Substitutions in a minibinder against an archaeal 5'-deoxynucleotidase

Target, an archaeal 5'-deoxynucleotidase: MPDKKARKTFFLLLESLSLKNLPRTGWVNAKAPRESVAEHTYGACLIALVLARMEGMGGKGESALLRRVLLHDLHEARIGDLTPGQKAKQKPDEKKVEREMLGKTHLEKEIALLADDKLAVLAKDADRLDMLLRAVENSNAGNRNMRRFIGAALGQIKSKSGKKLAKMALEKLEK

Starting binder: DKEKMKMIAENILEFLRDDYDVDADEIAEYKKLLDDAVENAKDFDDFLDRATKIINDFMRKREKK

The predicted pose of the binder on its target:
């Protein structure tokens, strides 16, 4: 019966609500203003749209990048937003969690999209740029714990369009 | 402009110390490279390009280790 697929899809939607309340661990640890994973995801998606347009991806490419970035932290509804040290120790199988959450739902085809290496660079750049923009804002507001987030940007952001935006963000950095 | 370049160089060094557990000799090496980039850059964009190359070199070396 099609009800089983619809019920699992509905459960996915209910489960995803936790992202609206899940704080970004990096900001908590840096004593920066609170930001939820969902709020981060909104910013990353907006940047992904900009990157897609700067790269000339066309409608299909734009849609694929947006869907990938929208879903990139979905597994955190189950795993939480782990620090790099926590990930190194726990070694969570994020791909398995993604398959379990999305499988047999109306979003099942997105599993392949999340594994697509062709989009990985731009998706990661969007993620990193959202962090960078917020880190510059927090730094300008006086938070001295932002230096490592800002210092990481030039090495972590890889695409031509991503680097262009990163340079502009760094130009906005104040005393 | 040189004050902002120095500030970004300090941010880069903080990233290397915190995220990669870099020893004091290697930090001093990269500090010298970044200080040279601040002194020799013609403008802010040139500094960012120089700093990017320095970070990329660091990350490339860490991937092989």
């Amino acid at each position: 019966m099609p009800d089983k697929k619809a019920r699992k899809t509905f459960f996915l939607l209910l489960e995803s609500l936790s992202l609206k309340n899940l704080p970004r661990t990096g900001w908590v640890n840096a004593k920066a203003p609170r930001e939820s994973v969902a709020e981060h995801t909104y910013g990353a998606c907006l940047i992904a749209l900009v990157l897609a347009r700067m790269e000339g991806m066309g409608g299909k490419g734009e849609s694929a990048l947006l869907r990938r970035v929208l879903l990139h932290d979905l597994h955190e509804a189950r795993i939480g937003d782990l620090t790099p040290g926590q990930k190194a120790k726990q070694k969570p199988d994020e791909k398995k969690v993604e398959r379990e959450m999305l499988g047999k739902t109306h979003l099942e085809k997105e599993i392949a999209l999340l594994a697509d290496d062709k989009l990985a660079v731009l998706a990661k750049d969007a993620d990193r740029l959202d962090m960078l923009l917020r880190a510059v804002e927090n730094s300008n507001a006086g938070n001295r714990n932002m230096r490592r987030f800002i210092g990481a940007a030039l090495g972590q952001i890889k695409s031509k369009s991503g680097k262009k935006l990163a340079k502009m963000a760094l130009e906005k950095l104040e005393k | 402009d040189k004050e902002k370049m120095k500030m970004i160089a300090e941010n880069i060094l903080e990233f290397l110390r915190d995220d990669y557990d870099v020893d004091a000799d290697e930090i001093a090496e990269y500090k010298k490279l970044l200080d040279d980039a601040v002194e020799n850059a013609k403008d802010f964009d040139d500094f960012l390009d120089r700093a990017t190359k320095i970070i990329n070199d660091f990350m490339r070396k860490r991937e092989k280790k």

All structures and binding effects described here are computed predictions, and none is a measurement.

The first candidate carries N11Y in helix 1 of the binder, where the asparagine rests against target R147 and I150. The predicted effect is stronger binding than that of the starting design. The tyrosine keeps both contacts and also reaches target L173, so its larger ring probably covers more nonpolar surface. In helix 3, binder D45 gains a salt bridge to target K167, and binder L48 meets target L170. This candidate becomes the reference, the best design so far, on which further substitutions are made and judged.

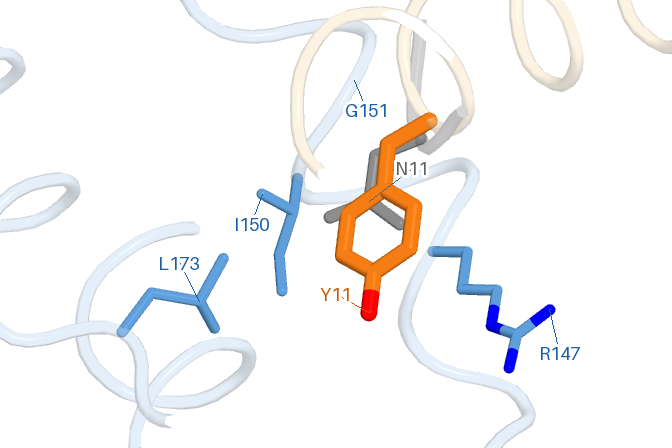
N11Y with target R147, I150, G151 and L173, showing the old side chain in gray, the new one in orange and target residues in blue. Dashes in these pictures mark polar contacts in a single prediction; a bond that most other predictions lack is treated as absent in the text.

D18L replaces a helix 1 aspartate that only grazes target R148. According to the model, it likely enhances binding. The leucine lies against R148, and contact with the hydrocarbon part of the arginine may be worth more than a loosely placed negative charge. D18L is carried into the reference.

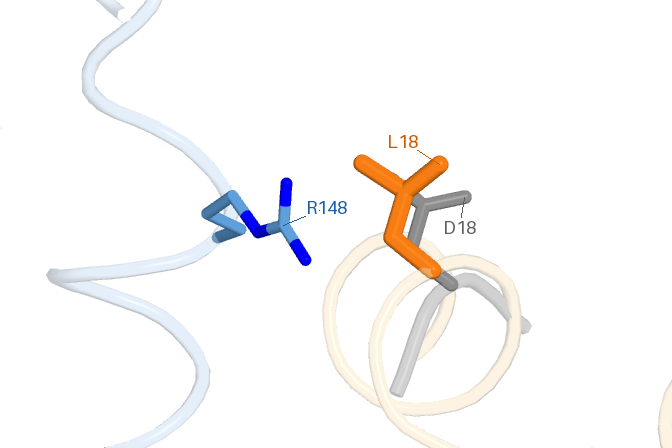
D18L with target R148.

F44Y+D45L+A51S+T52I alters helix 3. Binder F44 sits against target L170 and E171, while D45 lightly touches target K167, A51 target L154, and T52 target L154 and K163. The set is predicted to make the binder far less sticky toward the target. No reliable binding pose emerges, so the loss cannot be traced to any contact or single substitution.

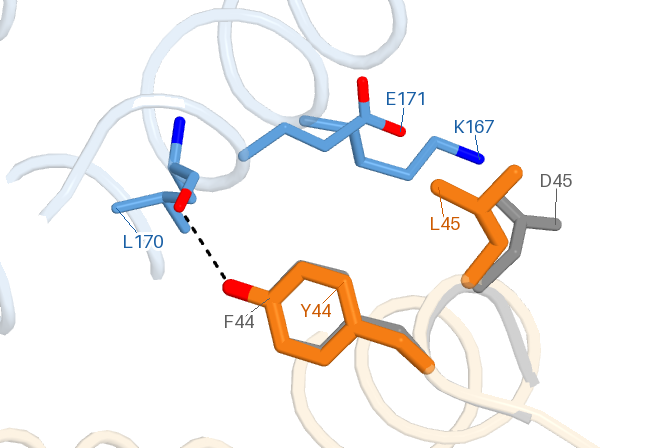
F44Y and D45L with target K167, L170 and E171.

I55V shortens a helix 3 side chain that contacts target L154 and G155. The modelled hold on the target is neither tighter nor looser. Valine keeps G155 and gives up L154, which suggests that the extra methyl group of isoleucine contributes little. The reference keeps I55.

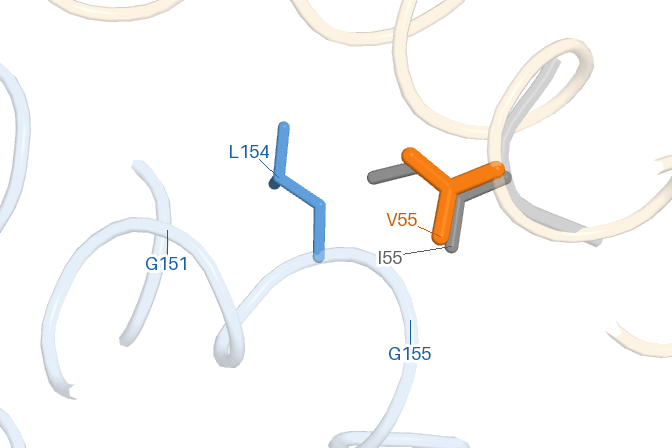
I55V with target G151, L154 and G155.

F15I exchanges a helix 1 ring that lies across target R148, G151 and A152. The expected effect is much weaker binding, and the model no longer places the binder with confidence. Glycine and alanine leave a shallow patch on the target helix, which a flat ring probably covers better than a shorter, branched side chain.

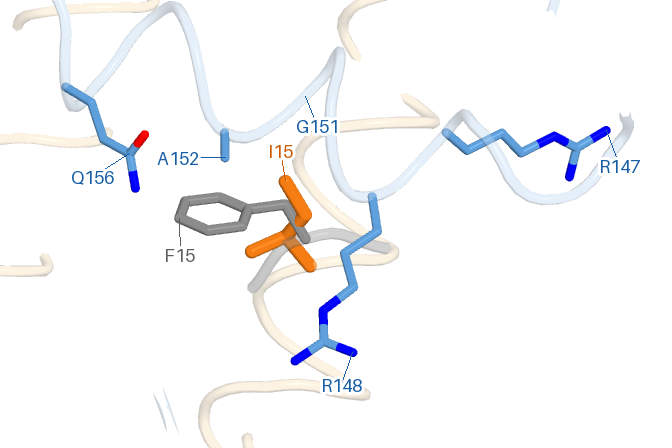
F15I with target R147, R148, G151, A152 and Q156.

Y11N+I12Q+E14D+F15Y changes four helix 1 residues. In the reference, Y11 contacts target R147, I150 and L173, I12 contacts target G151, E14 forms a salt bridge with target R147, and F15 covers target R148, G151 and A152. The model indicates that the set likely diminishes binding. Position 11 loses L173, while the other three keep their partners and binder K4, M7 and I8 gain contacts. The missing L173 contact and the added polarity are both plausible causes, but this candidate cannot separate them.

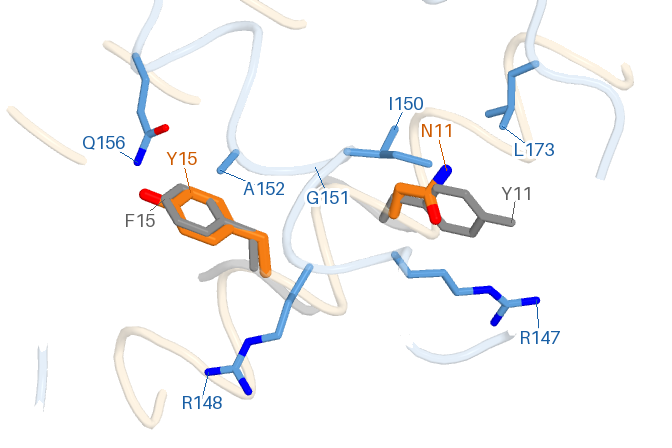
F15Y and Y11N with target R147, R148, I150, G151, A152, Q156 and L173.

D19W replaces a helix 1 aspartate that forms a salt bridge with target R148. In the prediction, the binder becomes far less sticky. The tryptophan finds no lasting contact with the target, so the charge pair is lost with nothing in return. This position appears to need an acid more than it needs bulk.

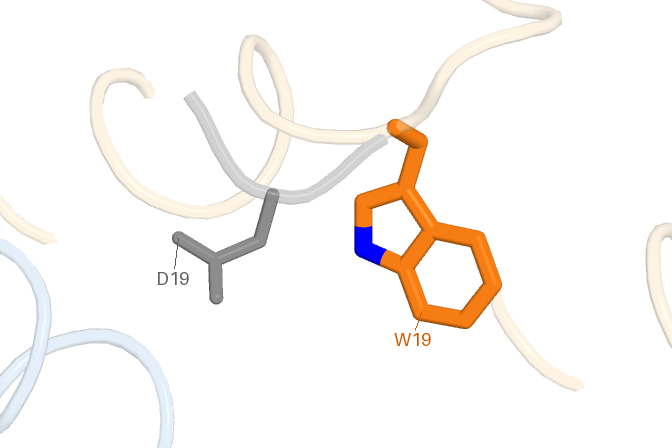
D19W, with the previous binder laid onto the new pose and no target residue near enough to be drawn.

I12A+E14A+D19E+F44I involves both contacting helices. Binder I12 touches target G151, E14 and D19 pair with target R147 and R148 respectively, and F44 lies on target L170 and E171. The computed hold is much looser. Both salt bridges disappear, even though E19 is still acidic, and A12 makes only faint contact. Binder I44 keeps just E171, and binder L48 also leaves L170. Weakening the arginine pairs and the nonpolar contacts together probably explains the drop, with no single substitution identifiable as the cause.

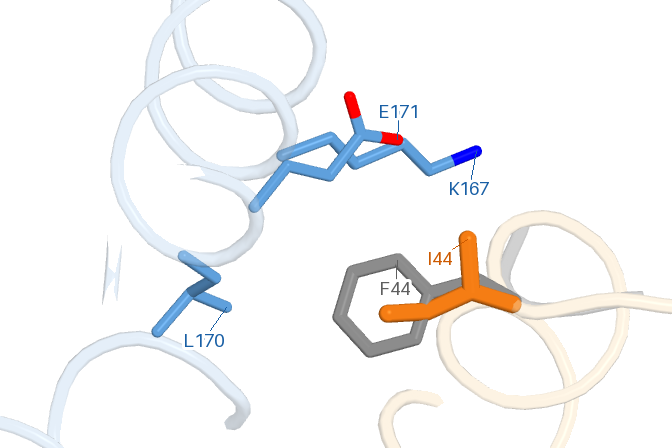
F44I with target K167, L170 and E171.

D45Y changes a helix 3 aspartate that, in this reference, only brushes target K167. Binding is predicted to be neither stronger nor weaker. The tyrosine lies against target K167 and E171 and hydrogen bonds to E171, while binder F15 loses target R148. These changes may offset each other, or position 45 may simply matter little. D45 is retained.

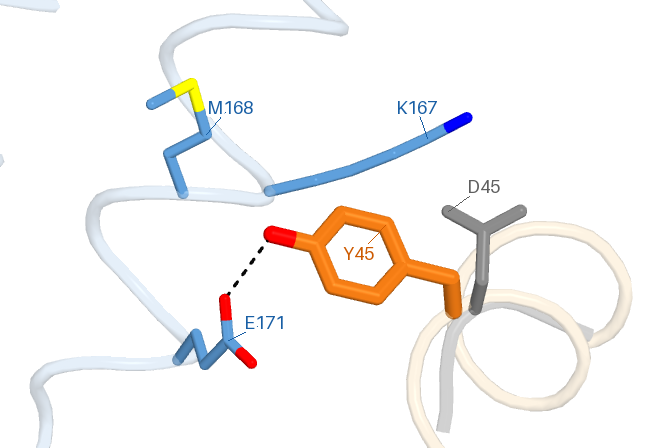
D45Y with target K167, M168 and E171.

I12A+D49E+T52G+N56A combines one substitution in helix 1 with three in helix 3. Binder I12 contacts target G151, and D49 forms a salt bridge with target K167. T52 is marginally in contact with target L154 and K163, and N56 with target L154, G155 and K158. By the model's account, the set likely enhances binding. E49 now pairs with K163 and A56 settles on G155, while A12 and G52 touch the target only lightly. Binder I8 gains target L154 and L170, and binder F44 gains K167, although binder I55 loses L154. Three smaller side chains may let the helices seat more closely, but no substitution can be credited individually. All four enter the reference.

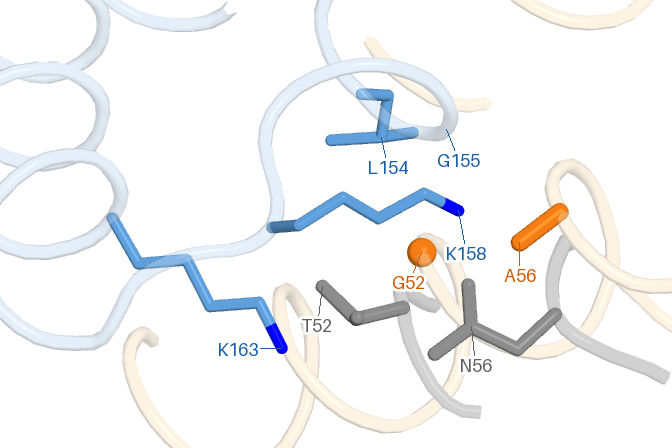
N56A and T52G with target L154, G155, K158 and K163.

F44L replaces the helix 3 ring, which now contacts target K167, L170 and E171. The modelled binder is about as sticky as before. Leucine retains only a faint contact with E171, so the contacts do not explain the unchanged outcome, although an aromatic ring seems dispensable here. The reference keeps F44.

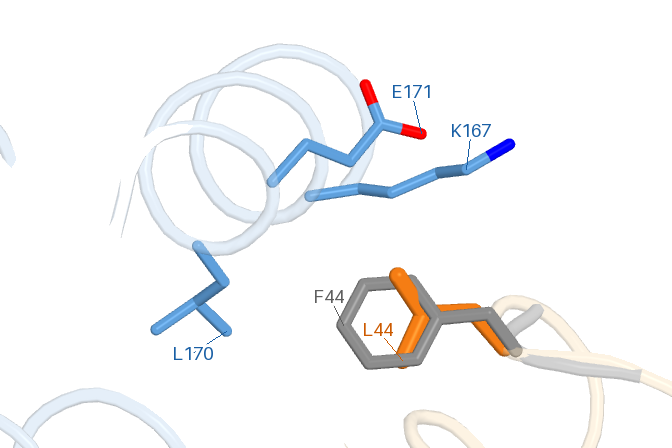
F44L with target K167, L170 and E171.

F44Y adds a hydroxyl to the same ring, beside target K167, L170 and E171. The predicted hold is looser. The tyrosine only skims L170 and E171, and binder I8 and L48 both lose L170. Since leucine is tolerated, the likely problem is that the added polar group disturbs the neighboring nonpolar contacts around L170.

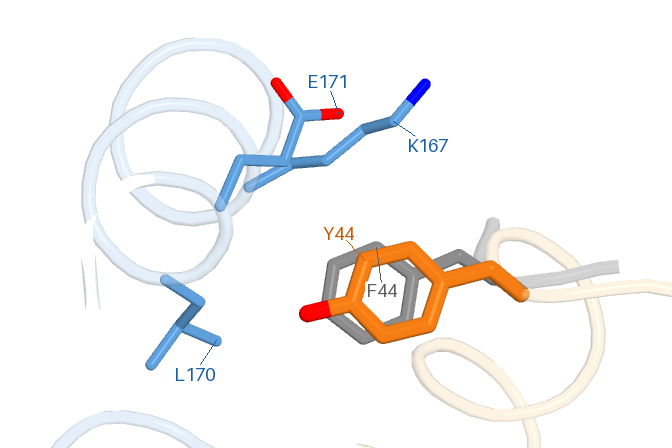
F44Y with target K167, L170 and E171.

M7I+A12M+F15H+A56L alters three helix 1 residues and one in helix 3. Binder M7 lies along target L173, E174 and K175, A12 grazes target G151 and L154, F15 covers target R148, G151 and A152, and A56 rests on target G155. The predicted effect is weaker binding. I7 keeps only K175, M12 presses on G151 and L154, H15 keeps the partners of the phenylalanine, and L56 makes only slight contact with target G155 and K158. Binder I8 loses target L154 and L170, and binder L48 shifts from L170 to L154, while binder E14 gains a salt bridge to target R147. Added bulk at 12 and 56 may hold the helices apart, though the other two substitutions could also be responsible.

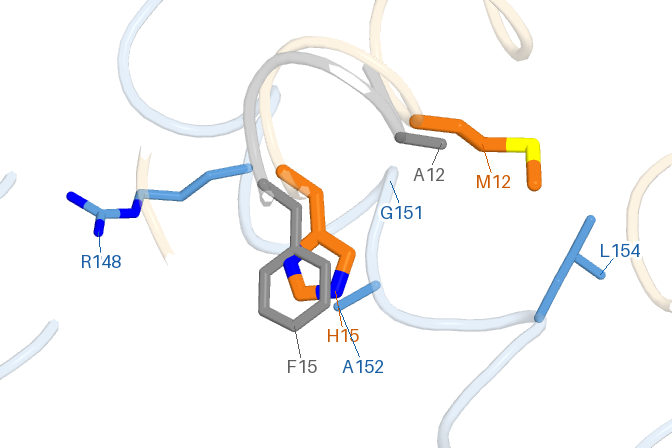
F15H and A12M with target R148, G151, A152 and L154.

D45A removes a helix 3 carboxylate that, in the current reference, forms a salt bridge with target K167. The model suggests that it has essentially no effect on binding. Alanine still touches K167 without the charge pair. Together with D45Y, this points to a permissive position, perhaps because the salt bridge is exposed to water. D45 stays.

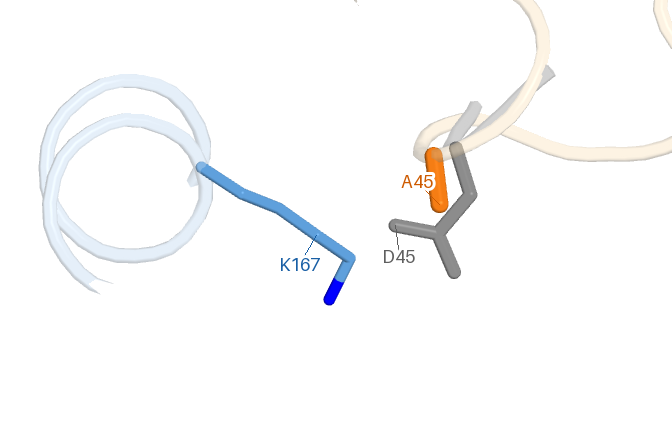
D45A with target K167.

Y11N restores the starting residue in helix 1, replacing the tyrosine that contacts target R147, I150 and L173. It is predicted to leave the binder less sticky. Asparagine keeps R147 and I150 but misses L173, and binder I8 loses target L170. This single reversal supports the view that the reach of the tyrosine still matters after the other changes.

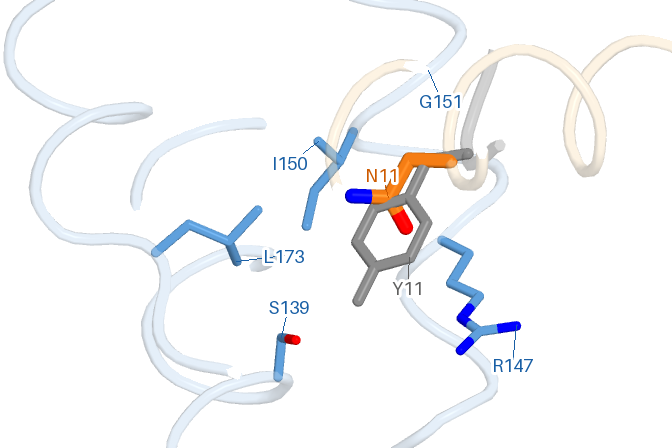
Y11N with target S139, R147, I150, G151 and L173.

E14W replaces a helix 1 glutamate that rests against target R147. The computed hold is looser. Tryptophan touches the same arginine and gains no other partner, so the contacts alone do not account for the loss. The negative charge may help near R147 even without a steady salt bridge.

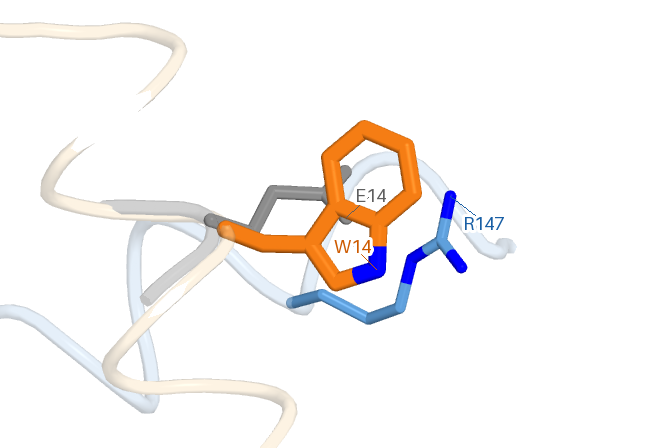
E14W with target R147.

Y11V puts a small nonpolar residue in place of the helix 1 tyrosine that spans target R147, I150 and L173. The modelled effect is weaker binding. Valine, like asparagine, falls short of L173. Binder F44 also loses target L170, and a new salt bridge between binder E14 and R147 does not make up the difference. Position 11 appears to need reach, since nonpolar character alone is insufficient.

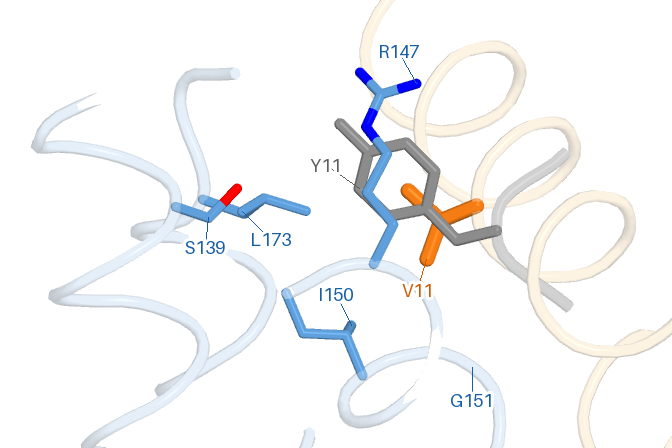
Y11V with target S139, R147, I150, G151 and L173.

The best design overall carries N11Y+I12A+D18L+D49E+T52G+N56A. It is predicted to bind far better than the starting design, with a confidently modelled interface.

Final binder: DKEKMKMIAEYALEFLRLDYDVDADEIAEYKKLLDDAVENAKDFDDFLERAGKIIADFMRKREKK

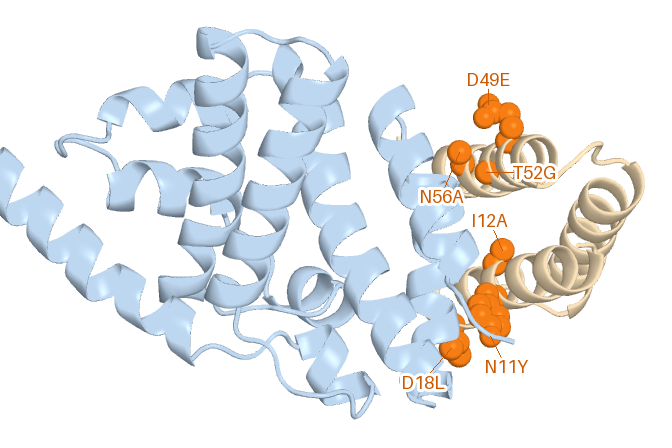
The whole final complex, with the target in pale blue, the binder in pale orange and side chains that differ from the start as orange spheres.

For this target, the predictions favor a binder whose helix 1 carries a large ring at 11, reaching from target R147 and I150 to L173, and phenylalanine at 15 over target G151 and A152. Target R148 is best met by leucine at 18 and aspartate at 19, and target R147 by glutamate at 14. Nonpolar binder residues at 8, 44 and 48 surround target L170, and several candidates predicted to bind more weakly lose contacts there. Binder K4 hydrogen bonds to the target backbone at L170, E171 and L173, and binder M7 lies along the target's C-terminal loop, though neither is tested alone.

Small residues at binder 12, 52 and 56, facing target G151, L154 and G155, are favored as a group together with glutamate at 49 near target K163. Binder position 45 tolerates alanine or tyrosine, 55 valine and 44 leucine, all without predicted gain. The predictions argue against short side chains at 11, tryptophan at 14, tyrosine at 44 and, most strongly, isoleucine at 15 or tryptophan at 19.